Client: My target is the periplasmic chaperone Skp from Gammaproteobacteria: MRKLLITALSALAISTSAFAADMKVGFVDISYIMAKSPQRVAITEKLKGEFKEQEEELKALLDEYKKLQEKAQKDGATMSEQERIDMSRQAQEMEGKLKLKQNALNEDMKRRGQEEQRMLAGKIMEQINALATEENYDMLVNKEALLFAKPSMNVSDKVLARLGASGN

The starting design is a 71-residue minibinder: SPSEDDDEFEKYIPFDPKPLLELALDNARRNLRSVRRRGIDSPAAQEMARMLIAQIESLEALIEAKDRAEA

Modelled complex:
Amino acid sequence: MRKLLITALSALAISTSAFAADMKVGFVDISYIMAKSPQRVAITEKLKGEFKEQEEELKALLDEYKKLQEKAQKDGATMSEQERIDMSRQAQEMEGKLKLKQNALNEDMKRRGQEEQRMLAGKIMEQINALATEENYDMLVNKEALLFAKPSMNVSDKVLARLGASGN
Amino acid sequence: SPSEDDDEFEKYIPFDPKPLLELALDNARRNLRSVRRRGIDSPAAQEMARMLIAQIESLEALIEAKDRAEA
């Protein structure tokens, strides 16, 4: 039984070697760039300043609550029933207020942090695209998609240098 | 150490690479659409499209893994 192999030609064999010679490819370590961006310090300081008053208020209320608990432990056995009821109500009110303020602070910090991270990510992407254009890269790939690439193909430090030069 | 306060604050506002991964994914999808619109019969355009598809799949997997870690 003899096979007639009529159509063995695949379009895939046409120009693989010529294509490989024409592409300039590099890689970026997205996690590394985000973690090492020079803007991190300024963003952290900005957010610390935005929430300083709220954090101080929360700390003050926590200190008041601790003092109330210490008083209850110290004086509880000698208090009248009405004094114990009043102190218990005050403690509940402070605890509820602490929970509300802590939750609000955490939500606001998370929201503002996400906003600043999105803005930084936009600046990083802009510099990645500018680098690719200026140095004639055909493609930049994420490092985490690679099993191996030459260290010389890593442009992450160039992206970081461009972020520093663009003015914090 | 004065850096101890800074470390504690960063616990509540971590610098997450996920927003940059999402922008990279969006950019890769736009580039793939552009390659396909220009008529992709050339071997160079076909290889670019295959590399973009692979990169899109990798970025999608990374974002999904981070979403699961946050849940």

How does it sit?

Consultant: Binder helix 1 and the following loop lie along Skp's Leu47, Lys48, Met109 and Gln117. In helix 2, the binder's Leu20 nestles among Skp's Ile30, Ala121, Ile124 and Met125, while helix 3 runs across Skp's Met139 to Ala145. These structures, and every verdict on whether a swap helps, hurts or preserves binding, are computed rather than measured. Each round is compared with the parent, the best design so far.

Client: What does p.Pro17Phe do to the binder?

Consultant: It is predicted to weaken binding greatly. The binder's Pro17, in helix 2, rests against Skp's Ser31, but with phenylalanine the model cannot place the binder reliably. The ring is probably too bulky there.

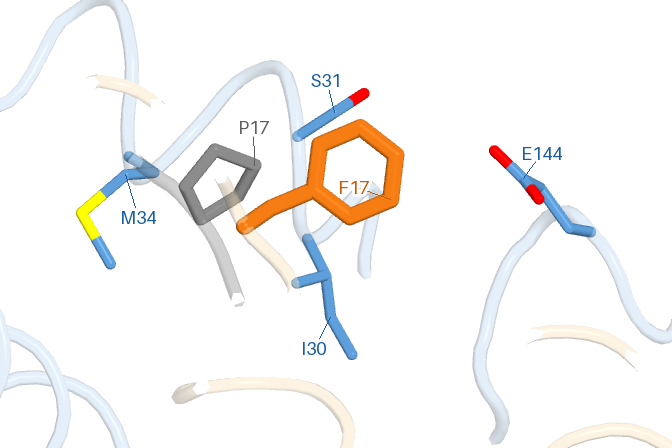
The p.Pro17Phe swap beside Skp's Ile30, Ser31, Met34 and Glu144, with the old side chain gray, the new one orange and target residues blue. Here and below, any dashes link polar atoms that lie close in one sampled model; some don't hold up in repeat predictions, and the text doesn't count them.

Client: And p.Ala44Pro, in helix 3?

Consultant: Predicted binding is essentially unchanged. The alanine has no lasting contact with Skp, and proline reaches Skp's Phe19 without apparent benefit. The parent stays.

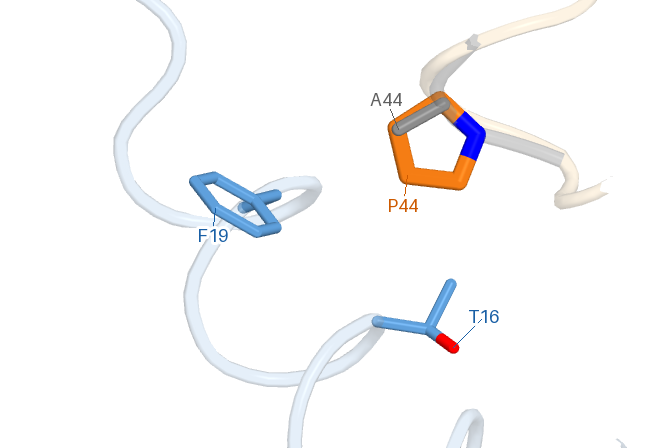
The p.Ala44Pro swap near Skp's Thr16 and Phe19, with the old binder laid onto the new pose.

Client: What about p.Leu20Ala together with p.Leu23Phe?

Consultant: That design is far less likely to bind, by the model. Both leucines lie in helix 2 and share Skp's Ala121 and Met125, with Leu20 also reaching Skp's Ile30 and Ile124. After the swaps, no dependable pose emerges. Alanine may leave a hollow and phenylalanine may crowd its neighbours, but their effects cannot be separated.

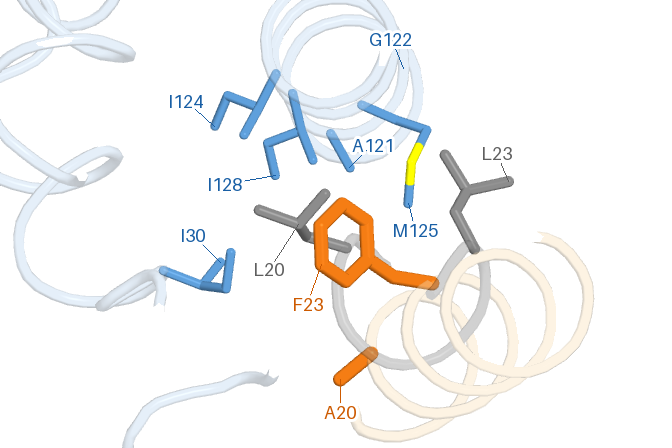
The p.Leu20Ala and p.Leu23Phe swaps among Skp's Ile30, Ala121, Ile124 and Met125.

Client: How do p.Asp6Gln and p.Leu52Ser fare together?

Consultant: They are predicted to weaken binding. In helix 1, the binder's Asp6 gives up a salt bridge with Skp's Lys48, and glutamine instead hydrogen-bonds to Skp's Arg40. In helix 3, leucine lies against Skp's Met139, which the small, polar serine only grazes. The binder adopts a different pose, and either loss could be responsible.

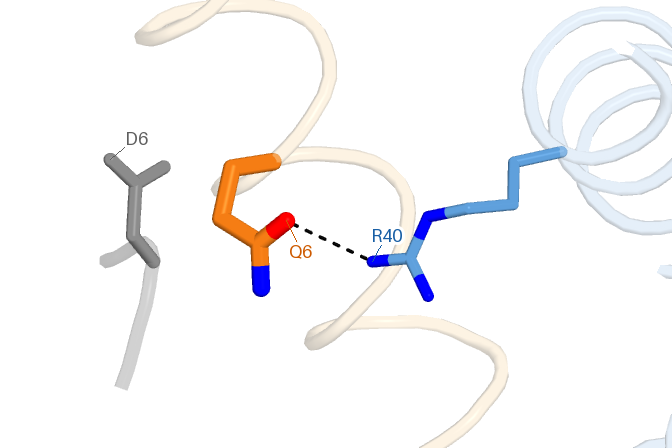
The p.Asp6Gln swap near Skp's Arg40, with the old binder laid onto the new pose.

Client: What happens with p.Ser58Trp?

Consultant: Predicted binding weakens sharply. The binder's Ser58, in helix 3, sits against Skp's Ala145, and with tryptophan the binder's placement becomes uncertain. Two small side chains let the chains approach closely, so a double ring plausibly forces them apart.

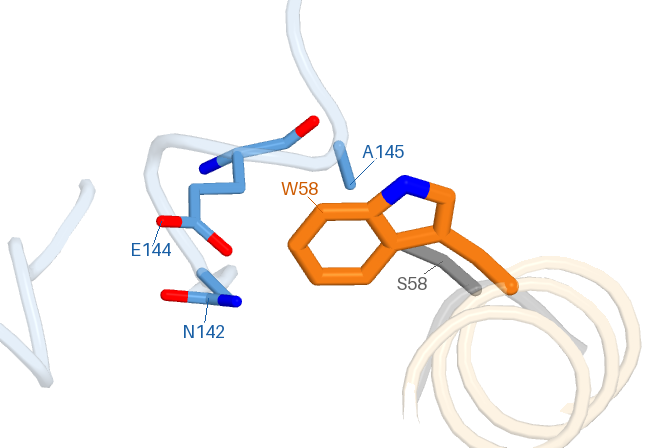
The p.Ser58Trp swap near Skp's Asn142, Glu144 and Ala145, with the variant laid onto the earlier pose.

Client: And next door, p.Leu59Lys?

Consultant: By the model, the design is less likely to bind. The leucine leans on Skp's Asn142, whereas lysine finds no regular partner and the binder sits differently. A flexible, charged side chain seems a poor substitute for that packing.

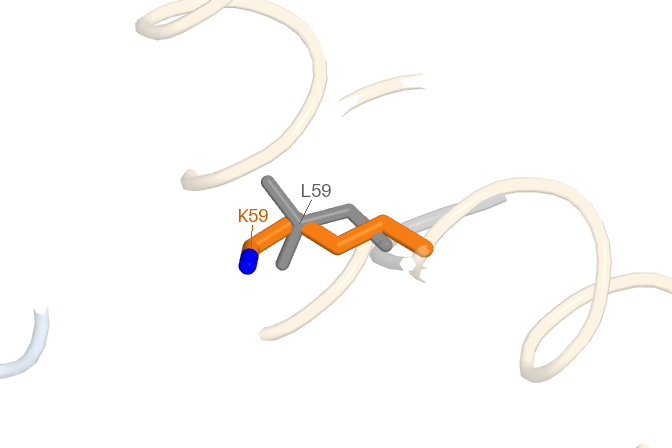
The p.Leu59Lys swap, with the old binder laid onto the new pose and no target residue close enough to draw.

Client: Further along helix 3, what about p.Leu62Phe?

Consultant: It is predicted to weaken binding severely. The binder's Leu62 lies against Skp's Glu144, and the phenylalanine variant has no trustworthy pose. The contacts do not reveal why.

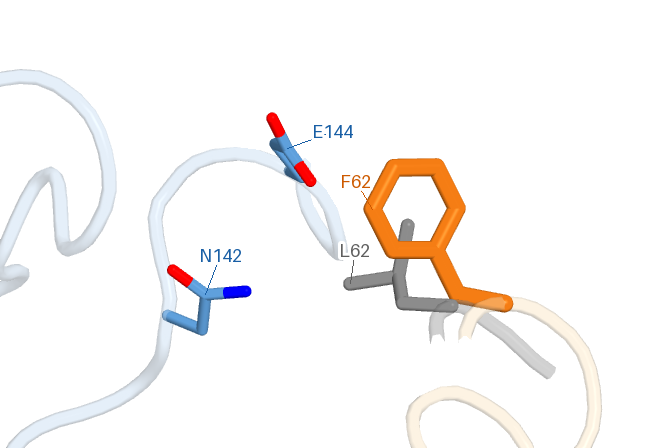
The p.Leu62Phe swap near Skp's Asn142 and Glu144, with the variant laid onto the earlier pose.

Client: What does p.Leu23Trp do?

Consultant: It makes the design much less likely to bind, by the model. Leucine fits against Skp's Ala121 and Met125, but tryptophan leaves the complex without a clear arrangement. Both designs with a ring here fare badly, suggesting limited room against this target helix.

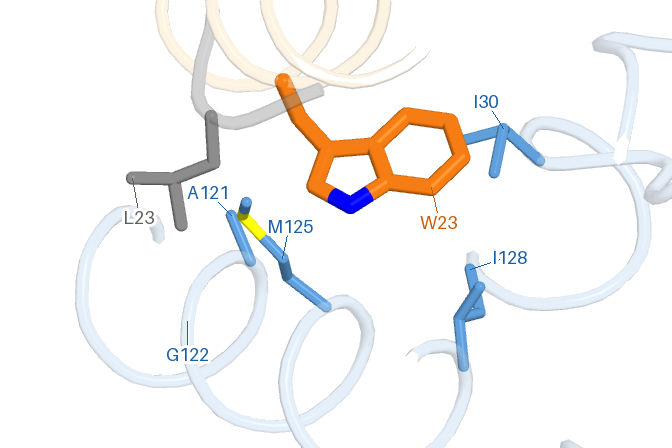
The p.Leu23Trp swap among Skp's Ile30, Ala121, Gly122, Met125 and Ile128.

Client: How about p.Leu20Met?

Consultant: Weaker binding is predicted. Methionine leaves the leucine's hydrophobic patch on Skp for Skp's Ser31 and Met34, and the pose shifts. The binder's Leu23 picks up Skp's Ile30 and Ile124, but its Phe15 loses Skp's Ile43 and Leu120. Its Asp16 trades a backbone hydrogen bond to Skp's Gln117 for a hydrogen bond to Skp's Gln114. Leucine's branched shape appears to matter, beyond its being hydrophobic.

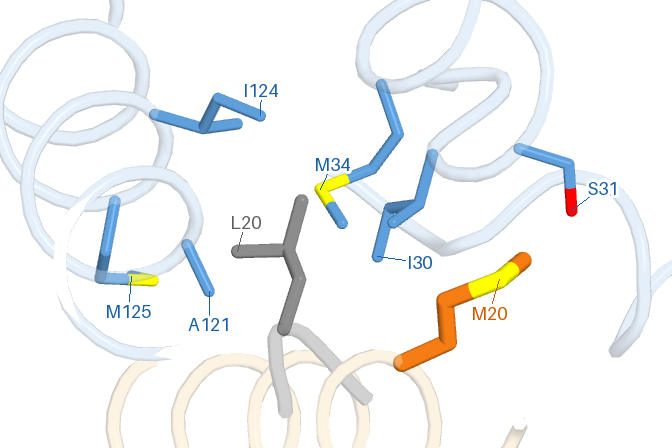
The p.Leu20Met swap among Skp's Ile30, Ser31, Met34, Ala121, Ile124 and Met125.

Client: What comes of p.Ile13Gly with p.Pro17Ala?

Consultant: The pair is predicted to strengthen binding and becomes the parent. In the loop, Ile13 lies against Skp's Leu47, while glycine only brushes Skp's Lys110 and Gln117. Ala17 keeps the proline's contact with Skp's Ser31. Nearby, the binder's Tyr12 takes over Skp's Leu47, and its Lys11 gains a salt bridge with Skp's Glu55 and contact with Skp's Met109. The binder's Phe9 loses Skp's Leu47, Lys48 and Met109. Added flexibility may let the loop resettle, though neither swap can take the credit alone.

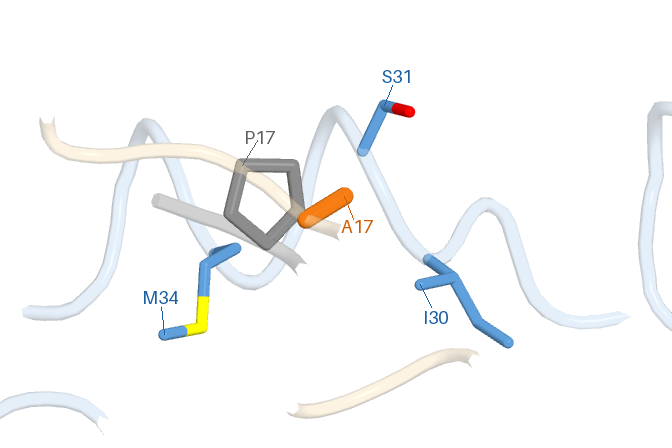
The p.Pro17Ala swap beside Skp's Ile30, Ser31 and Met34.

Client: On that parent, what about p.Phe15Met with p.Leu62Trp?

Consultant: This design is less likely to bind, by the model. In the loop, methionine keeps the phenylalanine's contacts with Skp's Met34, Arg40 and Gln117 but misses Skp's Leu120. Tryptophan still meets Skp's Glu144, so an aromatic at 62 does not always disrupt the pose. The binder's Lys11, Asn27 and Glu47 also lose Skp's Met109, Met125 and Met23, respectively. Either swap could be the cause.

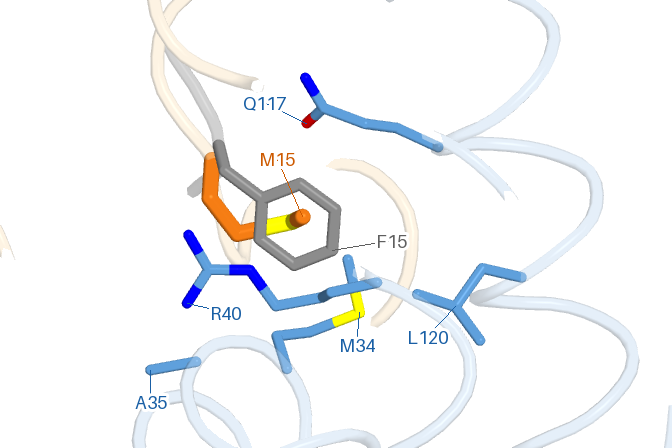
The p.Phe15Met swap among Skp's Met34, Ala35, Arg40, Gln117 and Leu120.

Client: And p.Pro19Ala with p.Leu21Lys?

Consultant: Together they are predicted to weaken binding greatly. These helix 2 residues touch Skp's Arg118 and Ile30, respectively, and neither replacement holds a contact. The pose shifts, pulling the binder's Leu20 off Skp's Ala121 and Ile124, and its Ala17 off Skp's Ser31. New hydrogen bonds, from the binder's Asn27 to Skp's Leu140 backbone and its Arg30 to Skp's Asn129, apparently cannot make up for the lost packing.

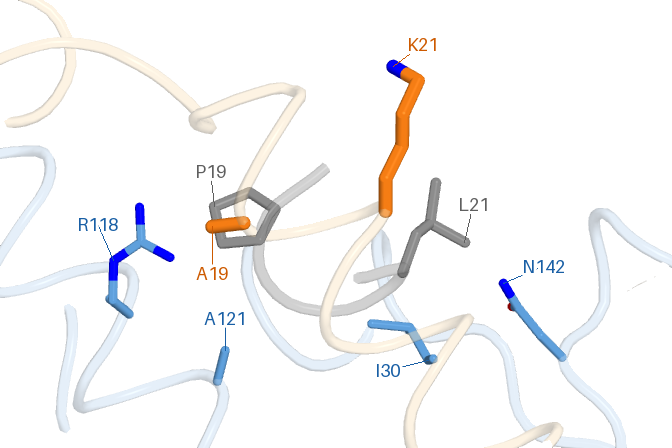
The p.Pro19Ala and p.Leu21Lys swaps near Skp's Ile30, Arg118, Ala121 and Asn142.

Client: Does p.Glu10Lys change anything?

Consultant: The design is about as likely to bind as the parent, by the model. Neither side chain at this helix 1 position engages Skp consistently, which probably explains why reversing the charge is tolerated. The binder's Asn27 and Glu47 lose Skp's Met125 and Met23 at no evident cost.

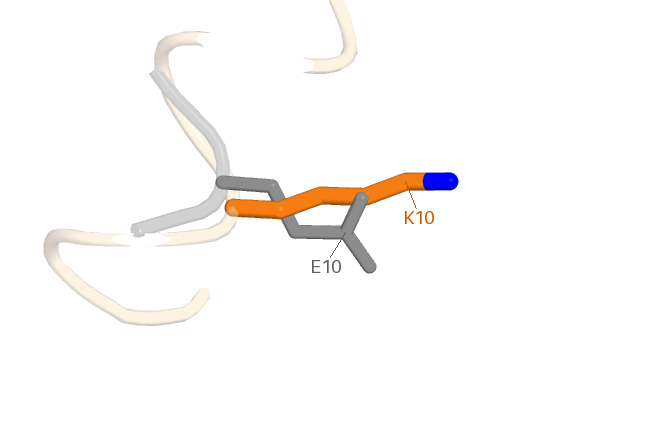
The p.Glu10Lys swap, with no target residue close enough to draw.

Client: What about p.Glu8Gln?

Consultant: Predicted binding holds about level, so the parent stays. The binder's Glu8 forms a salt bridge with Skp's Lys48, while glutamine merely skims Skp's Thr44. Among other changes, the binder's Ala17 gains Skp's Ile30 and its Tyr12 loses Skp's Phe51. That salt bridge seems dispensable.

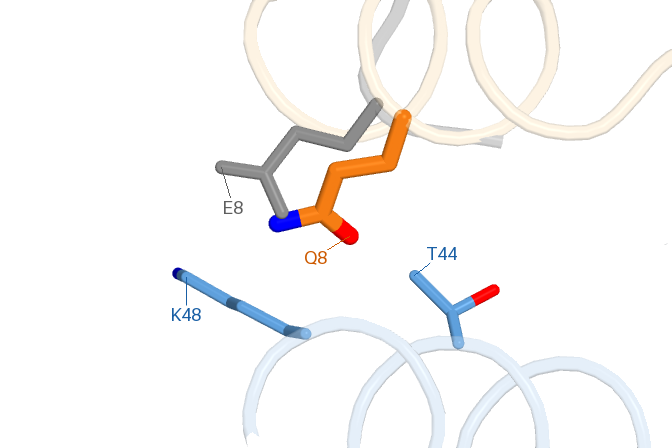
The p.Glu8Gln swap near Skp's Thr44 and Lys48.

Client: And p.Leu20Trp?

Consultant: A large weakening of binding is predicted. The parent's leucine is surrounded by Skp's Ile30, Met34, Ala121, Ile124 and Met125, and with tryptophan the model finds no convincing pose. Smaller, unbranched and larger replacements all appear in poorer designs, suggesting a patch closely matched to leucine.

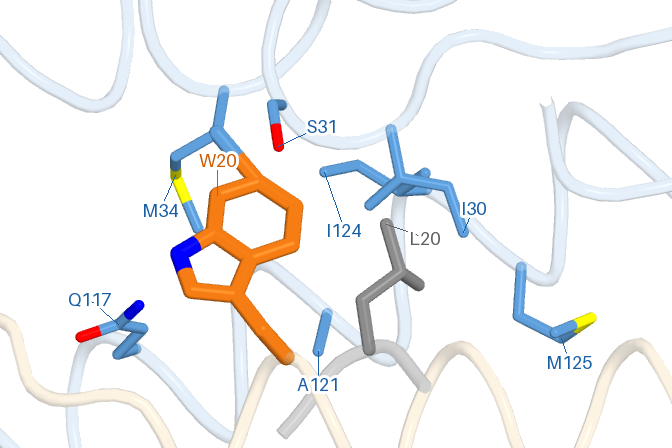
The p.Leu20Trp swap among Skp's Ile30, Met34, Ala121, Ile124 and Met125.

Client: What does p.Ala44Arg do?

Consultant: It makes the design more likely to bind, by the model, and is carried forward. Where alanine makes no lasting contact, arginine forms a salt bridge with Skp's Asp138 and a hydrogen bond to the backbone of Skp's Asp22. The binder's Met48 lets go of Skp's Asp138. Arginine's reach and positive charge probably supply what alanine and proline cannot.

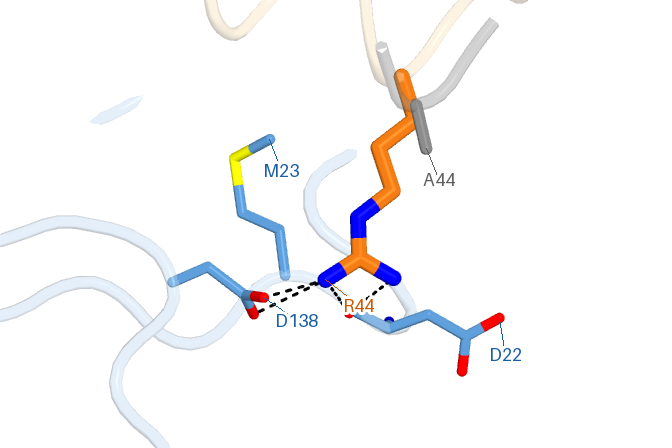
The p.Ala44Arg swap beside Skp's Asp22, Met23 and Asp138.

Client: How do p.Leu52Phe and p.Ala54Lys fare?

Consultant: They are predicted to weaken binding substantially. Phenylalanine keeps the leucine's contact with Skp's Met139, and lysine loses the alanine's faint touch on Skp's Ser10. The binder's Glu8 gains Skp's Thr44, but its Gln55 loses a hydrogen bond to the backbone of Skp's Asn142. Helix 3 may sit less well, though such modest changes do not fully explain the drop.

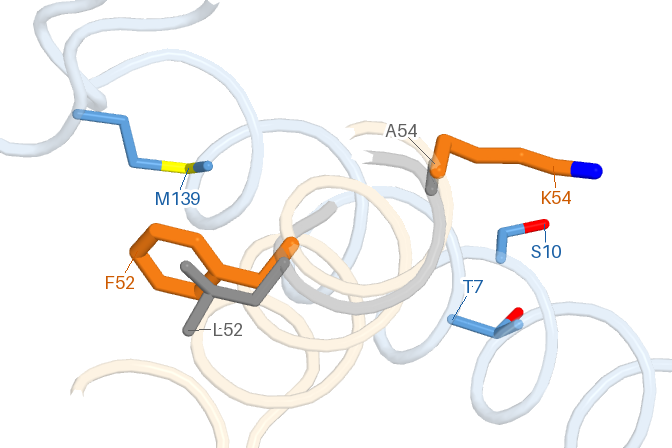
The p.Leu52Phe and p.Ala54Lys swaps near Skp's Thr7, Ser10 and Met139.

Client: And p.Asn27Gln, in helix 2?

Consultant: Stronger binding is predicted, making this the new parent. Asparagine only just reaches Skp's Met125 and Asn129, while glutamine hydrogen-bonds to that Asn129. One extra methylene probably brings the amide into range. The binder's Asp5 also gains contact with Skp's Val41.

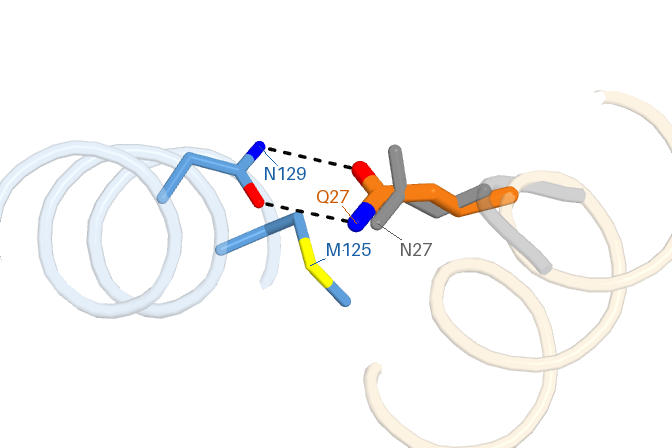
The p.Asn27Gln swap beside Skp's Met125 and Asn129.

Client: Which design is best overall?

Consultant: The one carrying p.Ile13Gly, p.Pro17Ala, p.Ala44Arg and p.Asn27Gln. By the model, it is far more likely to bind than the start, and its interface is confidently predicted. Its sequence is: SPSEDDDEFEKYGPFDAKPLLELALDQARRNLRSVRRRGIDSPRAQEMARMLIAQIESLEALIEAKDRAEA

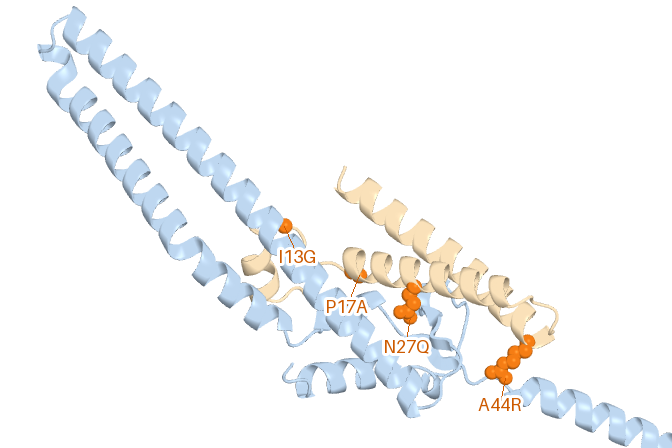
The whole final complex, with Skp pale blue, the binder pale orange and side chains that differ from the start as orange spheres.

Client: So what does Skp want from a binder?

Consultant: The predictions favor leucines at binder positions 20 and 23, against the hydrophobic patch around Skp's Ile30, Ala121 and Ile124. They favor small residues at 17 and 58, and Gly13 together with Ala17, where the loop presents Lys11 to Skp's Glu55 and Tyr12 to Skp's Leu47. Long polar side chains help where a partner is in reach: Arg44 for Skp's Asp138 and Gln27 for Skp's Asn129.

They also favor keeping the binder's Leu59 and Leu62 and, on evidence from paired swaps only, its Phe15, Pro19, Leu21 and Leu52. Charge at binder positions 8 and 10 seems to matter little. The things to avoid are bulky rings at 17, 20, 23, 58 and 62, and lysine in place of a leucine that lies against Skp.